# Design review: a nanobody against the AruS response regulatory domain

Target, the response regulatory domain of the Pseudomonas aeruginosa sensor histidine kinase AruS: EVLLVEDVALNREVAQGLLERDGHRVMLAEDAGPALALCRQRRFDLILLDMHLPGMAGLELCAGIRRQLDGLNRATPIFAFTASIQPDMVRRYFAAGMQGVLGKPLRMDELRRALGEVG

Starting nanobody (VHH): QVQLQESGGGSVQAGGSLTLSCAASGYTSNLIFVGWFRQAPGKENEGVAAILLFIPDETYADSVKGRFTISRDNAKDTVYLRMNSLKPEDTAIYYCASDLNWTSPGDDYDYWGQGTQVTVSS

Predicted starting complex, target first:
């Protein structure tokens, strides 16, 4: 099961459709508050974080998920989901404890590789 | 540098209440998280409650849910832990801890206070 955190409705629909077509169950969150609530309610196999959320950066949300005392996803793989993949930012994502970076628009070959690598 | 100072500890009877304070001083603008941790004699340090400073989100250990409330006073750079319905099992040294932004992943925290003793007697 995959948590997708994305505030743009069209992007959510496209990514959800691709994931579901590939056989994954998807839960959706529009911003950080709902995402944190879901992370207390159920454990995911992967979390995809939009790095440009309203009112916060994705790095802040990643830190929040990792530090939830009552959370179920402190060790869950988190991938950055971003329109701009820059080497300096990729290093920061991994230093923050993320396990991968996926570009927008979502490409199924890269998604399948990333999902296969995390198991 | 950031310094954290706990206060408000003491002795109470079971069922009583205490409020702990964690005052932050120094260069505090980059802090992302403040948490309360406790260590009873012979036990490992455990998280009690935490608050994210950039999103109003509070988190609690299962053992204290419904009894403890964490809050912050933005004007005073102070985080509070209100502890109600205290039990002897809550006896411990309570510490506050915090992080700078994204440079301290995992359970490593950049700053710790000196601790304040809470003793709950039957």
């Amino acid at each position: 099961e995959v948590l997708l955190v994305e505030d743009v409705a069209l992007n959510r629909e496209v990514a959800q459709g691709l994931l579901e077509r590939d056989g994954h169950r998807v839960m959706l969150a529009e911003d950080a508050g709902p995402a944190l609530a879901l992370c207390r309610q159920r454990r995911f196999d992967l979390i995809l974080l939009d790095m440009h959320l309203p009112g916060m950066a994705g790095l802040e949300l990643c830190a929040g998920i990792r530090r939830q005392l009552d959370g179920l996803n402190r060790a869950t793989p988190i991938f950055a989901f971003t329109a701009s993949i820059q080497p300096d930012m990729v290093r920061r994502y991994f230093a923050a404890g993320m396990q991968g970076v996926l570009g927008k628009p979502l490409r199924m070959d890269e998604l399948r590789r990333a999902l296969g690598e995390v198991g | 540098q950031v310094q954290l100072q706990e206060s408000g500890g003491g002795s109470v009877q079971a069922g009583g209440s205490l409020t702990l304070s964690c005052a932050a001083s120094g260069y505090t603008s980059n802090l992302i998280f403040v948490g309360w941790f406790r260590q009873a004699p012979g036990k490992e340090n455990e998280g009690v409650a935490a608050i994210l400073l950039f999103i109003p989100d509070e988190t609690y250990a299962d053992s204290v849910k419904g009894r403890f409330t964490i809050s912050r006073d933005n004007a005073k750079d102070t985080v509070y832990l209100r502890m109600n319905s205290l039990k002897p099992e809550d006896t411990a040294i309570y510490y506050c801890a915090s992080d700078l932004n994204w440079t301290s992943p995992g359970d490593d925290y950049d700053y710790w206070g000196q601790g304040t003793q809470v003793t709950v007697s039957s």

The site was largely helical. It combined nonpolar target residues (A32, L36, M56, L59, A63, A95) with charged ones (R40, E60, R67, R92), beside a loop carrying Q68, L69, D70 and R74. The binder's CDR2 reached from target A32 and M56 to that loop, while CDR1 and CDR3 met at target R67.

Nothing was measured in a lab: every structure and outcome came from a computed prediction. Numbering is sequential along each chain, not by an antibody scheme. Each round was compared with the incumbent, the best design up to that point.

## Round 1: T59W

T59W in CDR2 was predicted to impair binding. The threonine had rested against target Q68 and L69, hydrogen bonding to the L69 and D70 backbone and to the D70 side chain. The variant could not be placed with confidence. An indole is much larger and has no hydroxyl, so it probably could not reproduce that close polar fit.

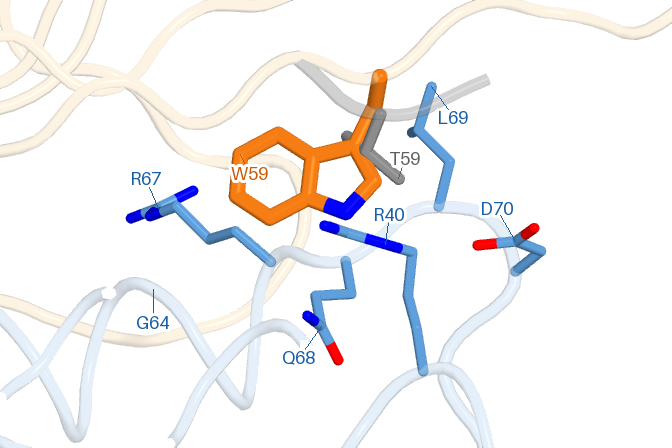
T59W near target Q68, L69 and D70, with the old side chain in gray, the new one in orange and target residues in blue. Dashes in these pictures mark polar contacts in a single prediction; some don't hold up in repeat predictions, and the text doesn't count them.

## Round 2: F33I + W102P + T103E

Predicted affinity rose with F33I + W102P + T103E, which became the incumbent. In CDR1, isoleucine kept the phenylalanine's packing against target R67. In CDR3, W102 had lain on target L59 and E60, whereas the proline met target A95. Binder T103 had no steady partner, but E103 formed a salt bridge with target R92. The new charge pair and a stiffer loop were both plausible benefits, though no swap was tested alone.

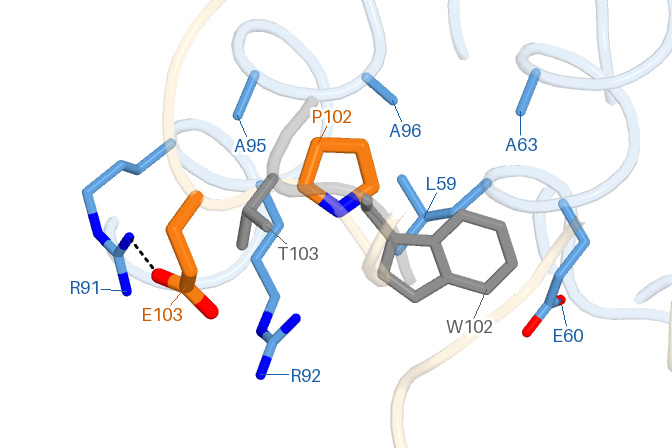
W102P + T103E with target L59, E60, R92 and A95.

## Round 3: I33Q + D107Q + Y109S

I33Q + D107Q + Y109S was predicted to be strongly deleterious. These positions had converged on target R67, with I33 of CDR1 and Y109 of CDR3 packed against it and D107 hydrogen bonded through its backbone. No reliable pose emerged. Glutamine and serine may have made poor substitutes for the aliphatic and aromatic surfaces around the arginine.

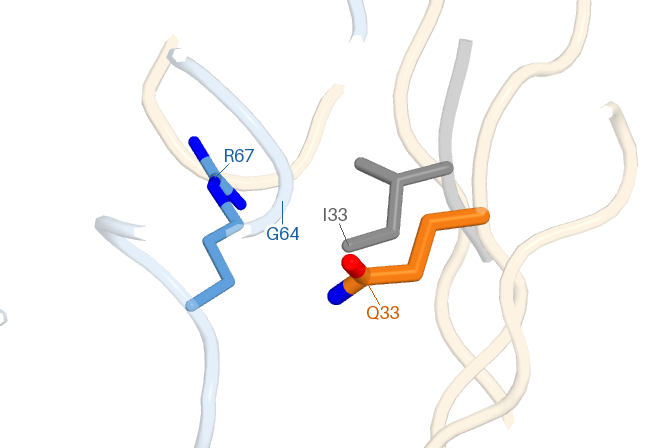
I33Q beside target G64 and R67.

## Round 4: F54Y + D57S + G106K

With F54Y + D57S + G106K, predicted affinity fell sharply. In CDR2, F54 had contacted target E60, while D57 lay against target L36 and formed a salt bridge with target R40. G106 in CDR3 had grazed target R66, R67 and A95. The new arrangement was uncertain, but removing an acid and adding a lysine near arginines could both have been costly.

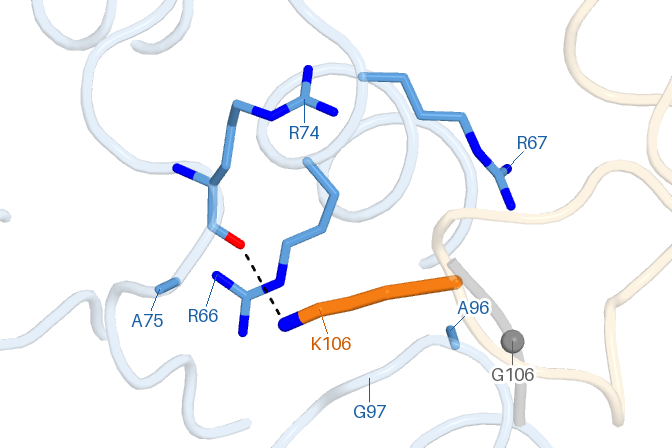
G106K near target R66, R67 and R74.

## Round 5: I32H + A50Q + D108N

The I32H + A50Q + D108N variant was predicted to bind more weakly. I32 in CDR1 had packed against target E60 and A63, A50 in CDR2 had just reached target L69, and the backbone of D108 in CDR3 had bonded to target R67. Polar groups may have suited the nonpolar positions poorly, but without a trustworthy pose the cause stayed open.

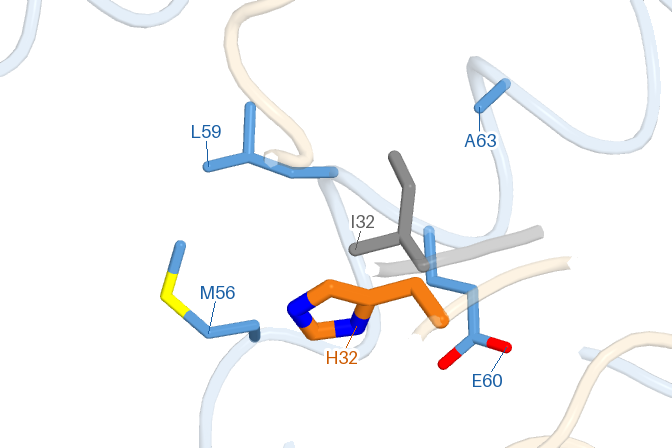
I32H with target M56, L59, E60 and A63.

## Round 6: F54S

F54S was predicted to be neutral and was not kept. The CDR2 phenylalanine had leaned on target E60, and serine hydrogen bonded to the same residue. A small polar contact apparently served as well as the ring.

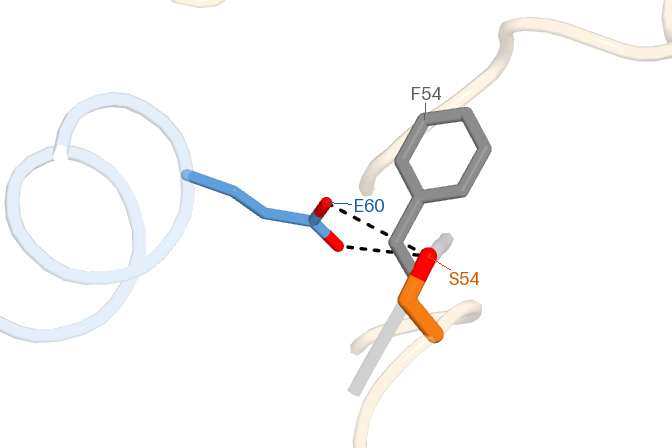
F54S beside target E60.

## Round 7: F54S + E58T + N101S

Predicted affinity hardly moved with F54S + E58T + N101S, so the incumbent stood. This time S54 only brushed target E60. Binder position 58 kept its hydrogen bond to target R40, made through the backbone and so available to threonine too. In CDR3, S101 lost a faint contact with target L59, while P102 gained packing against target E60 and E103 against target R92. These shifts may have been minor or may have cancelled out.

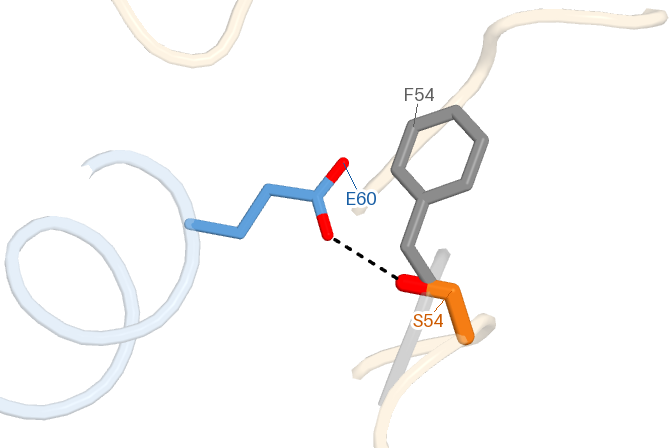
F54S, one of this round's swaps, with target E60.

## Round 8: A50P + I55L + S104P

A50P + I55L + S104P was predicted to impair binding severely. I55 in CDR2 had sat against target A32, while binder A50 and S104 had only skimmed target L69 and A95, respectively. The variant had no dependable pose. Proline restricts the backbone and removes an amide hydrogen, so a distorted CDR2 or CDR3 was one possible cause, and the altered branching at binder position 55 was another.

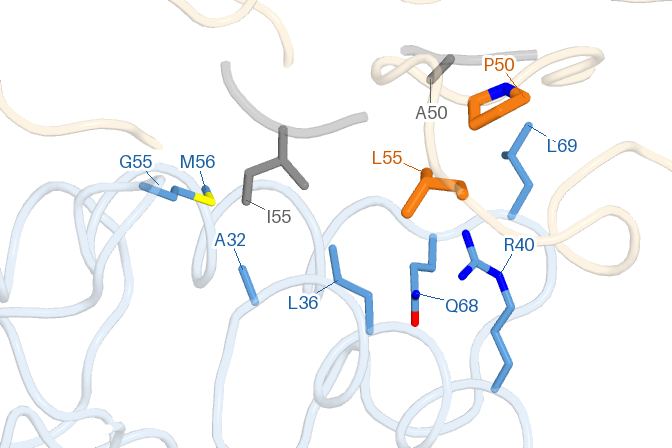
I55L + A50P laid onto the earlier design's pose, near target A32, L36, M56 and L69.

## Round 9: D57T + T59Y + S104H

Predicted affinity dropped steeply with D57T + T59Y + S104H. Binder D57 had paired with target R40, T59 had bonded to target L69 and D70, and S104 had lightly touched target A95. Their replacements could not be located reliably. The outcome was consistent with rounds 1 and 4, since CDR2 again took a bulky ring at position 59 and again lost its charge at position 57.

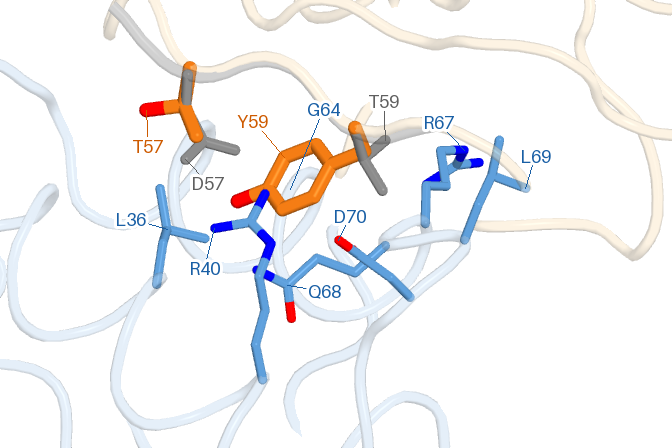
T59Y + D57T laid onto the earlier design's pose, near target L36, R40, L69 and D70.

## Round 10: D107Y

D107Y left predicted binding about the same and was not adopted. The CDR3 aspartate had made a backbone hydrogen bond to target R67, whereas tyrosine lay against target R74. Aromatic rings often pack well on arginine, and the exchange seemed an even one.

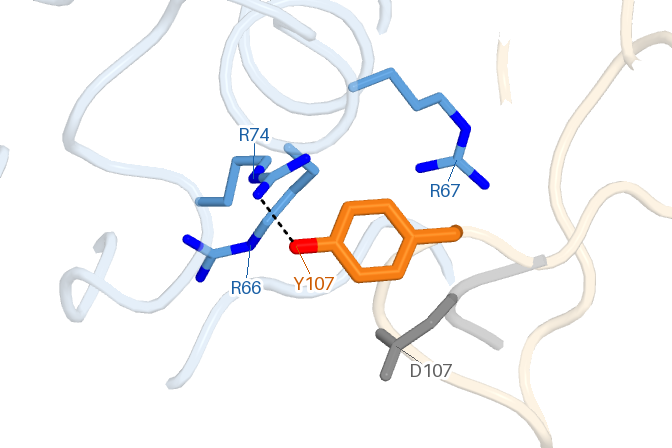
D107Y among target R66, R67 and R74.

## Round 11: N101D

The predicted effect of N101D was neutral, leaving the incumbent in place. The CDR3 asparagine had scarcely reached target L59. Aspartate packed against target M56 and formed a salt bridge with target R92, so the contacts looked richer than the outcome suggested. Binder E103 already paired with that arginine, which may have left little for another acid to add.

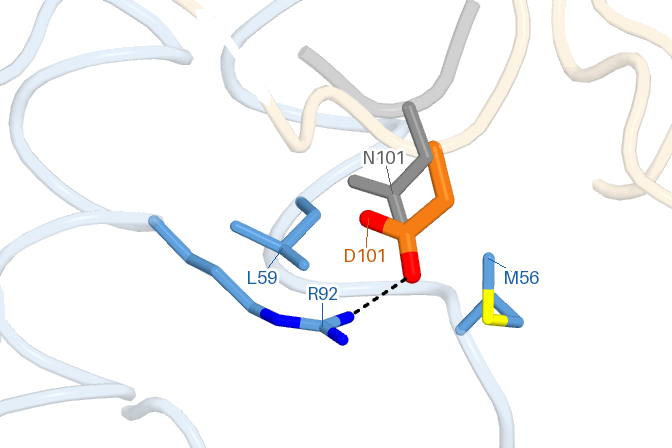
N101D with target M56, L59 and R92.

## Round 12: I33D + D99V + S104I

I33D + D99V + S104I was predicted to be deleterious. Binder I33 had packed against target R67, D99 in CDR3 had formed a salt bridge with it, and S104 had grazed target A95. No convincing pose was found. An aspartate at binder position 33 might have been costly to bury even near an arginine, but this round could not separate the swaps.

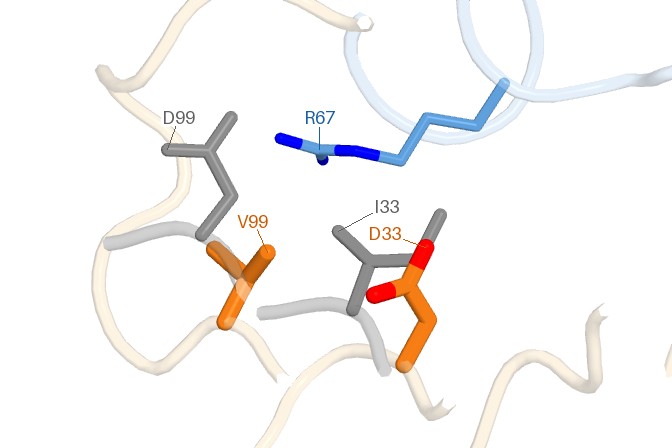
I33D + D99V around target R67.

## Round 13: L52M + D57N + P102L

The design carrying L52M + D57N + P102L was predicted to bind far more weakly. In the incumbent, L52 of CDR2 had covered target G64, D57 had engaged target L36 and R40, and P102 had met target A95. The variant's contacts were unresolved. Asparagine resembles aspartate without its charge, which again cast suspicion on the loss of that salt bridge, though the longer methionine or a looser CDR3 could also have contributed.

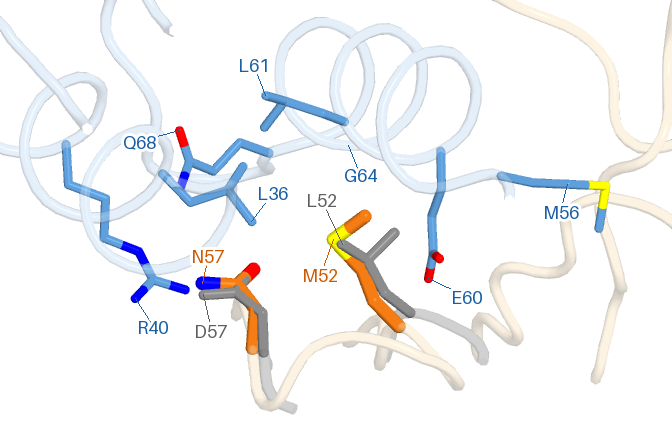
L52M + D57N near target L36, R40, M56 and G64.

## Round 14: D99V

On its own, D99V was predicted to improve binding, and it was carried forward. Valine gave up the salt bridge to target R67 and packed against that residue instead. Binder I33 shifted from target R67 to A63, and binder L52 gained contact with target L36.

Arginine has a long nonpolar stem, and packing against it may have been worth more than a charge pair that required shedding water. The result also suggested that the loss in round 12 came from the accompanying swaps or from the combination.

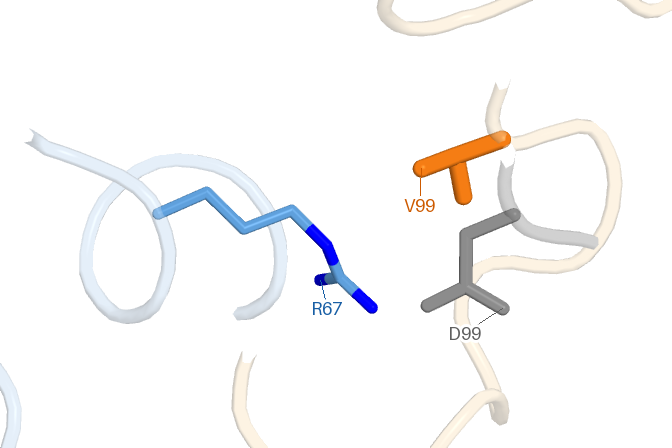
D99V beside target R67.

## Round 15: F54S + D57Y + E58T

A large fall in predicted affinity followed F54S + D57Y + E58T. Y57 kept contact with target L36 and both packed against and hydrogen bonded to target Q68, but the salt bridge to target R40 was gone. Binder position 54 went from no steady contact to grazing target G55, M56 and E60, and position 58 lost its light touch on target R40. Binder L52 and I55 also came off target L36. Because the other swaps had been tolerated in round 7, D57Y was the likeliest cause.

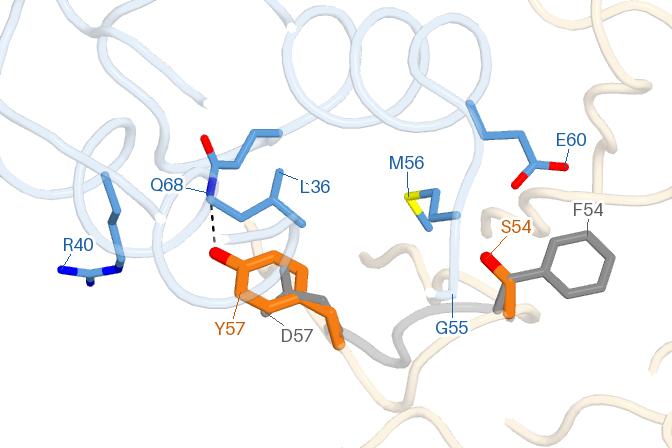
D57Y + F54S with target L36, R40, E60 and Q68.

## Round 16: I33Q + E103A + Y109G

I33Q + E103A + Y109G was predicted to weaken binding greatly. Binder I33 had packed against target A63 and Y109 against target R67, while E103 had lain along target R92 in a salt bridge. The variant could not be confidently positioned. As in round 3, a polar residue at binder position 33 coincided with loss of the ring at 109, and here the missing acid may have added to the cost.

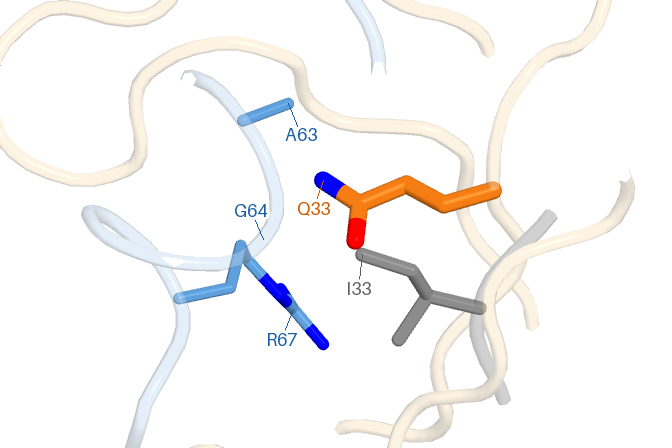
I33Q near target A63, G64 and R67.

## Round 17: F54S + E58T + S104L

F54S + E58T + S104L was predicted to be beneficial and became the incumbent. S54 lightly touched target M56 and E60, where the phenylalanine had no steady partner. T58 remained at the edge of target R40, and L104 kept the serine's backbone hydrogen bond to target R67. Binder L52 lost packing against target L36 and G64, and binder I55 against target L36.

These contacts did not explain the gain. The neutral result in round 7 hinted at a role for S104L, but the background differed and that swap was never isolated.

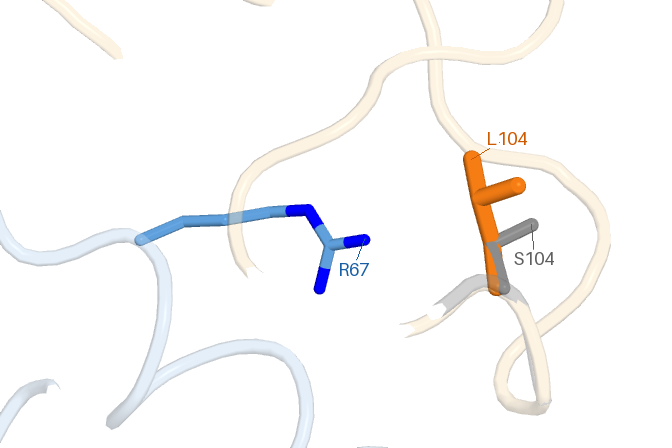
S104L beside target R67.

## Round 18: I55V + D57G + T59G

Much weaker binding was predicted for I55V + D57G + T59G. V55 kept the isoleucine's contact with target A32 but not with M56. G57 held neither target L36 nor R40, and G59 merely brushed target L69 and D70, without the threonine's hydrogen bonds. New packing of binder I33 against target R67 and binder L52 against target L36 apparently could not make up for the trimmed CDR2 side chains.

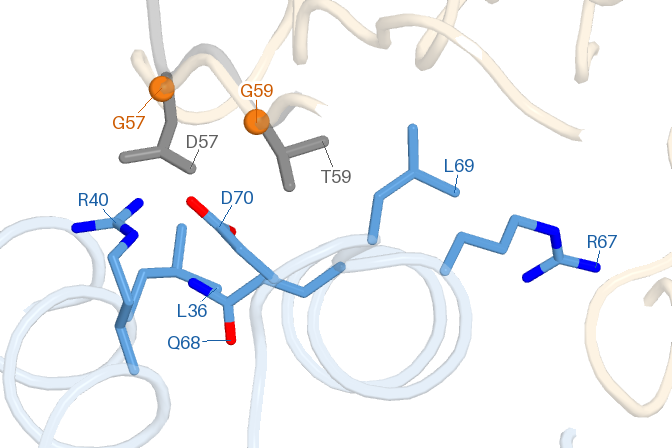
T59G + D57G with target L36, R40, L69 and D70.

## The final design

The best design was the incumbent from round 17: QVQLQESGGGSVQAGGSLTLSCAASGYTSNLIIVGWFRQAPGKENEGVAAILLSIPDTTYADSVKGRFTISRDNAKDTVYLRMNSLKPEDTAIYYCASVLNPELPGDDYDYWGQGTQVTVSS

It carried F33I + F54S + E58T + D99V + W102P + T103E + S104L. It was predicted to bind far more tightly than the starting nanobody, although confidence in its modelled interface was moderate.

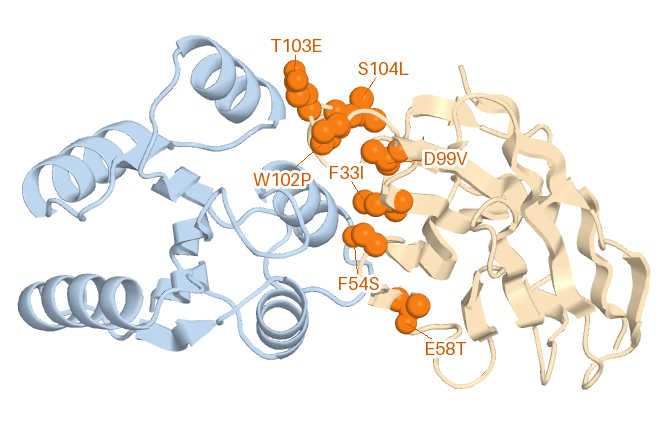
The whole final complex, with the target in pale blue, the binder in pale orange and side chains that differ from the start as orange spheres.

## What this target wants from a binder

In CDR2, the predictions favored an aspartate at position 57, facing target R40, and a small hydroxyl-bearing threonine at 59, bonded to target L69 and D70. Every variant that changed either fared worse, though only T59W was tested alone. Nearby, binder L52 and I55 supplied nonpolar contact with target M56, and framework K65 paired with target D70.

Around target R67 and A63, the predictions favored nonpolar packing from aliphatic binder residues at 33 and 99 and an aromatic ring at 109. Valine over aspartate at 99 was the only gain traced to a single swap. Hydrogen bonds to that arginine came from the CDR3 backbone at 104, 106 and 108. Binder P102 against target L59 and an acid at 103 facing target R92 belonged to a favored combination.

Binder positions 54, 58, 101 and 107 tolerated the swaps tried in the neutral rounds. Mostly on evidence from combined swaps, the predictions argued against removing the binder's charge at 57, placing a bulky ring or glycine at 59, making 32 or 33 polar, stripping the ring from 109, adding proline at 50 or 104, or putting lysine at 106 among the target's arginines.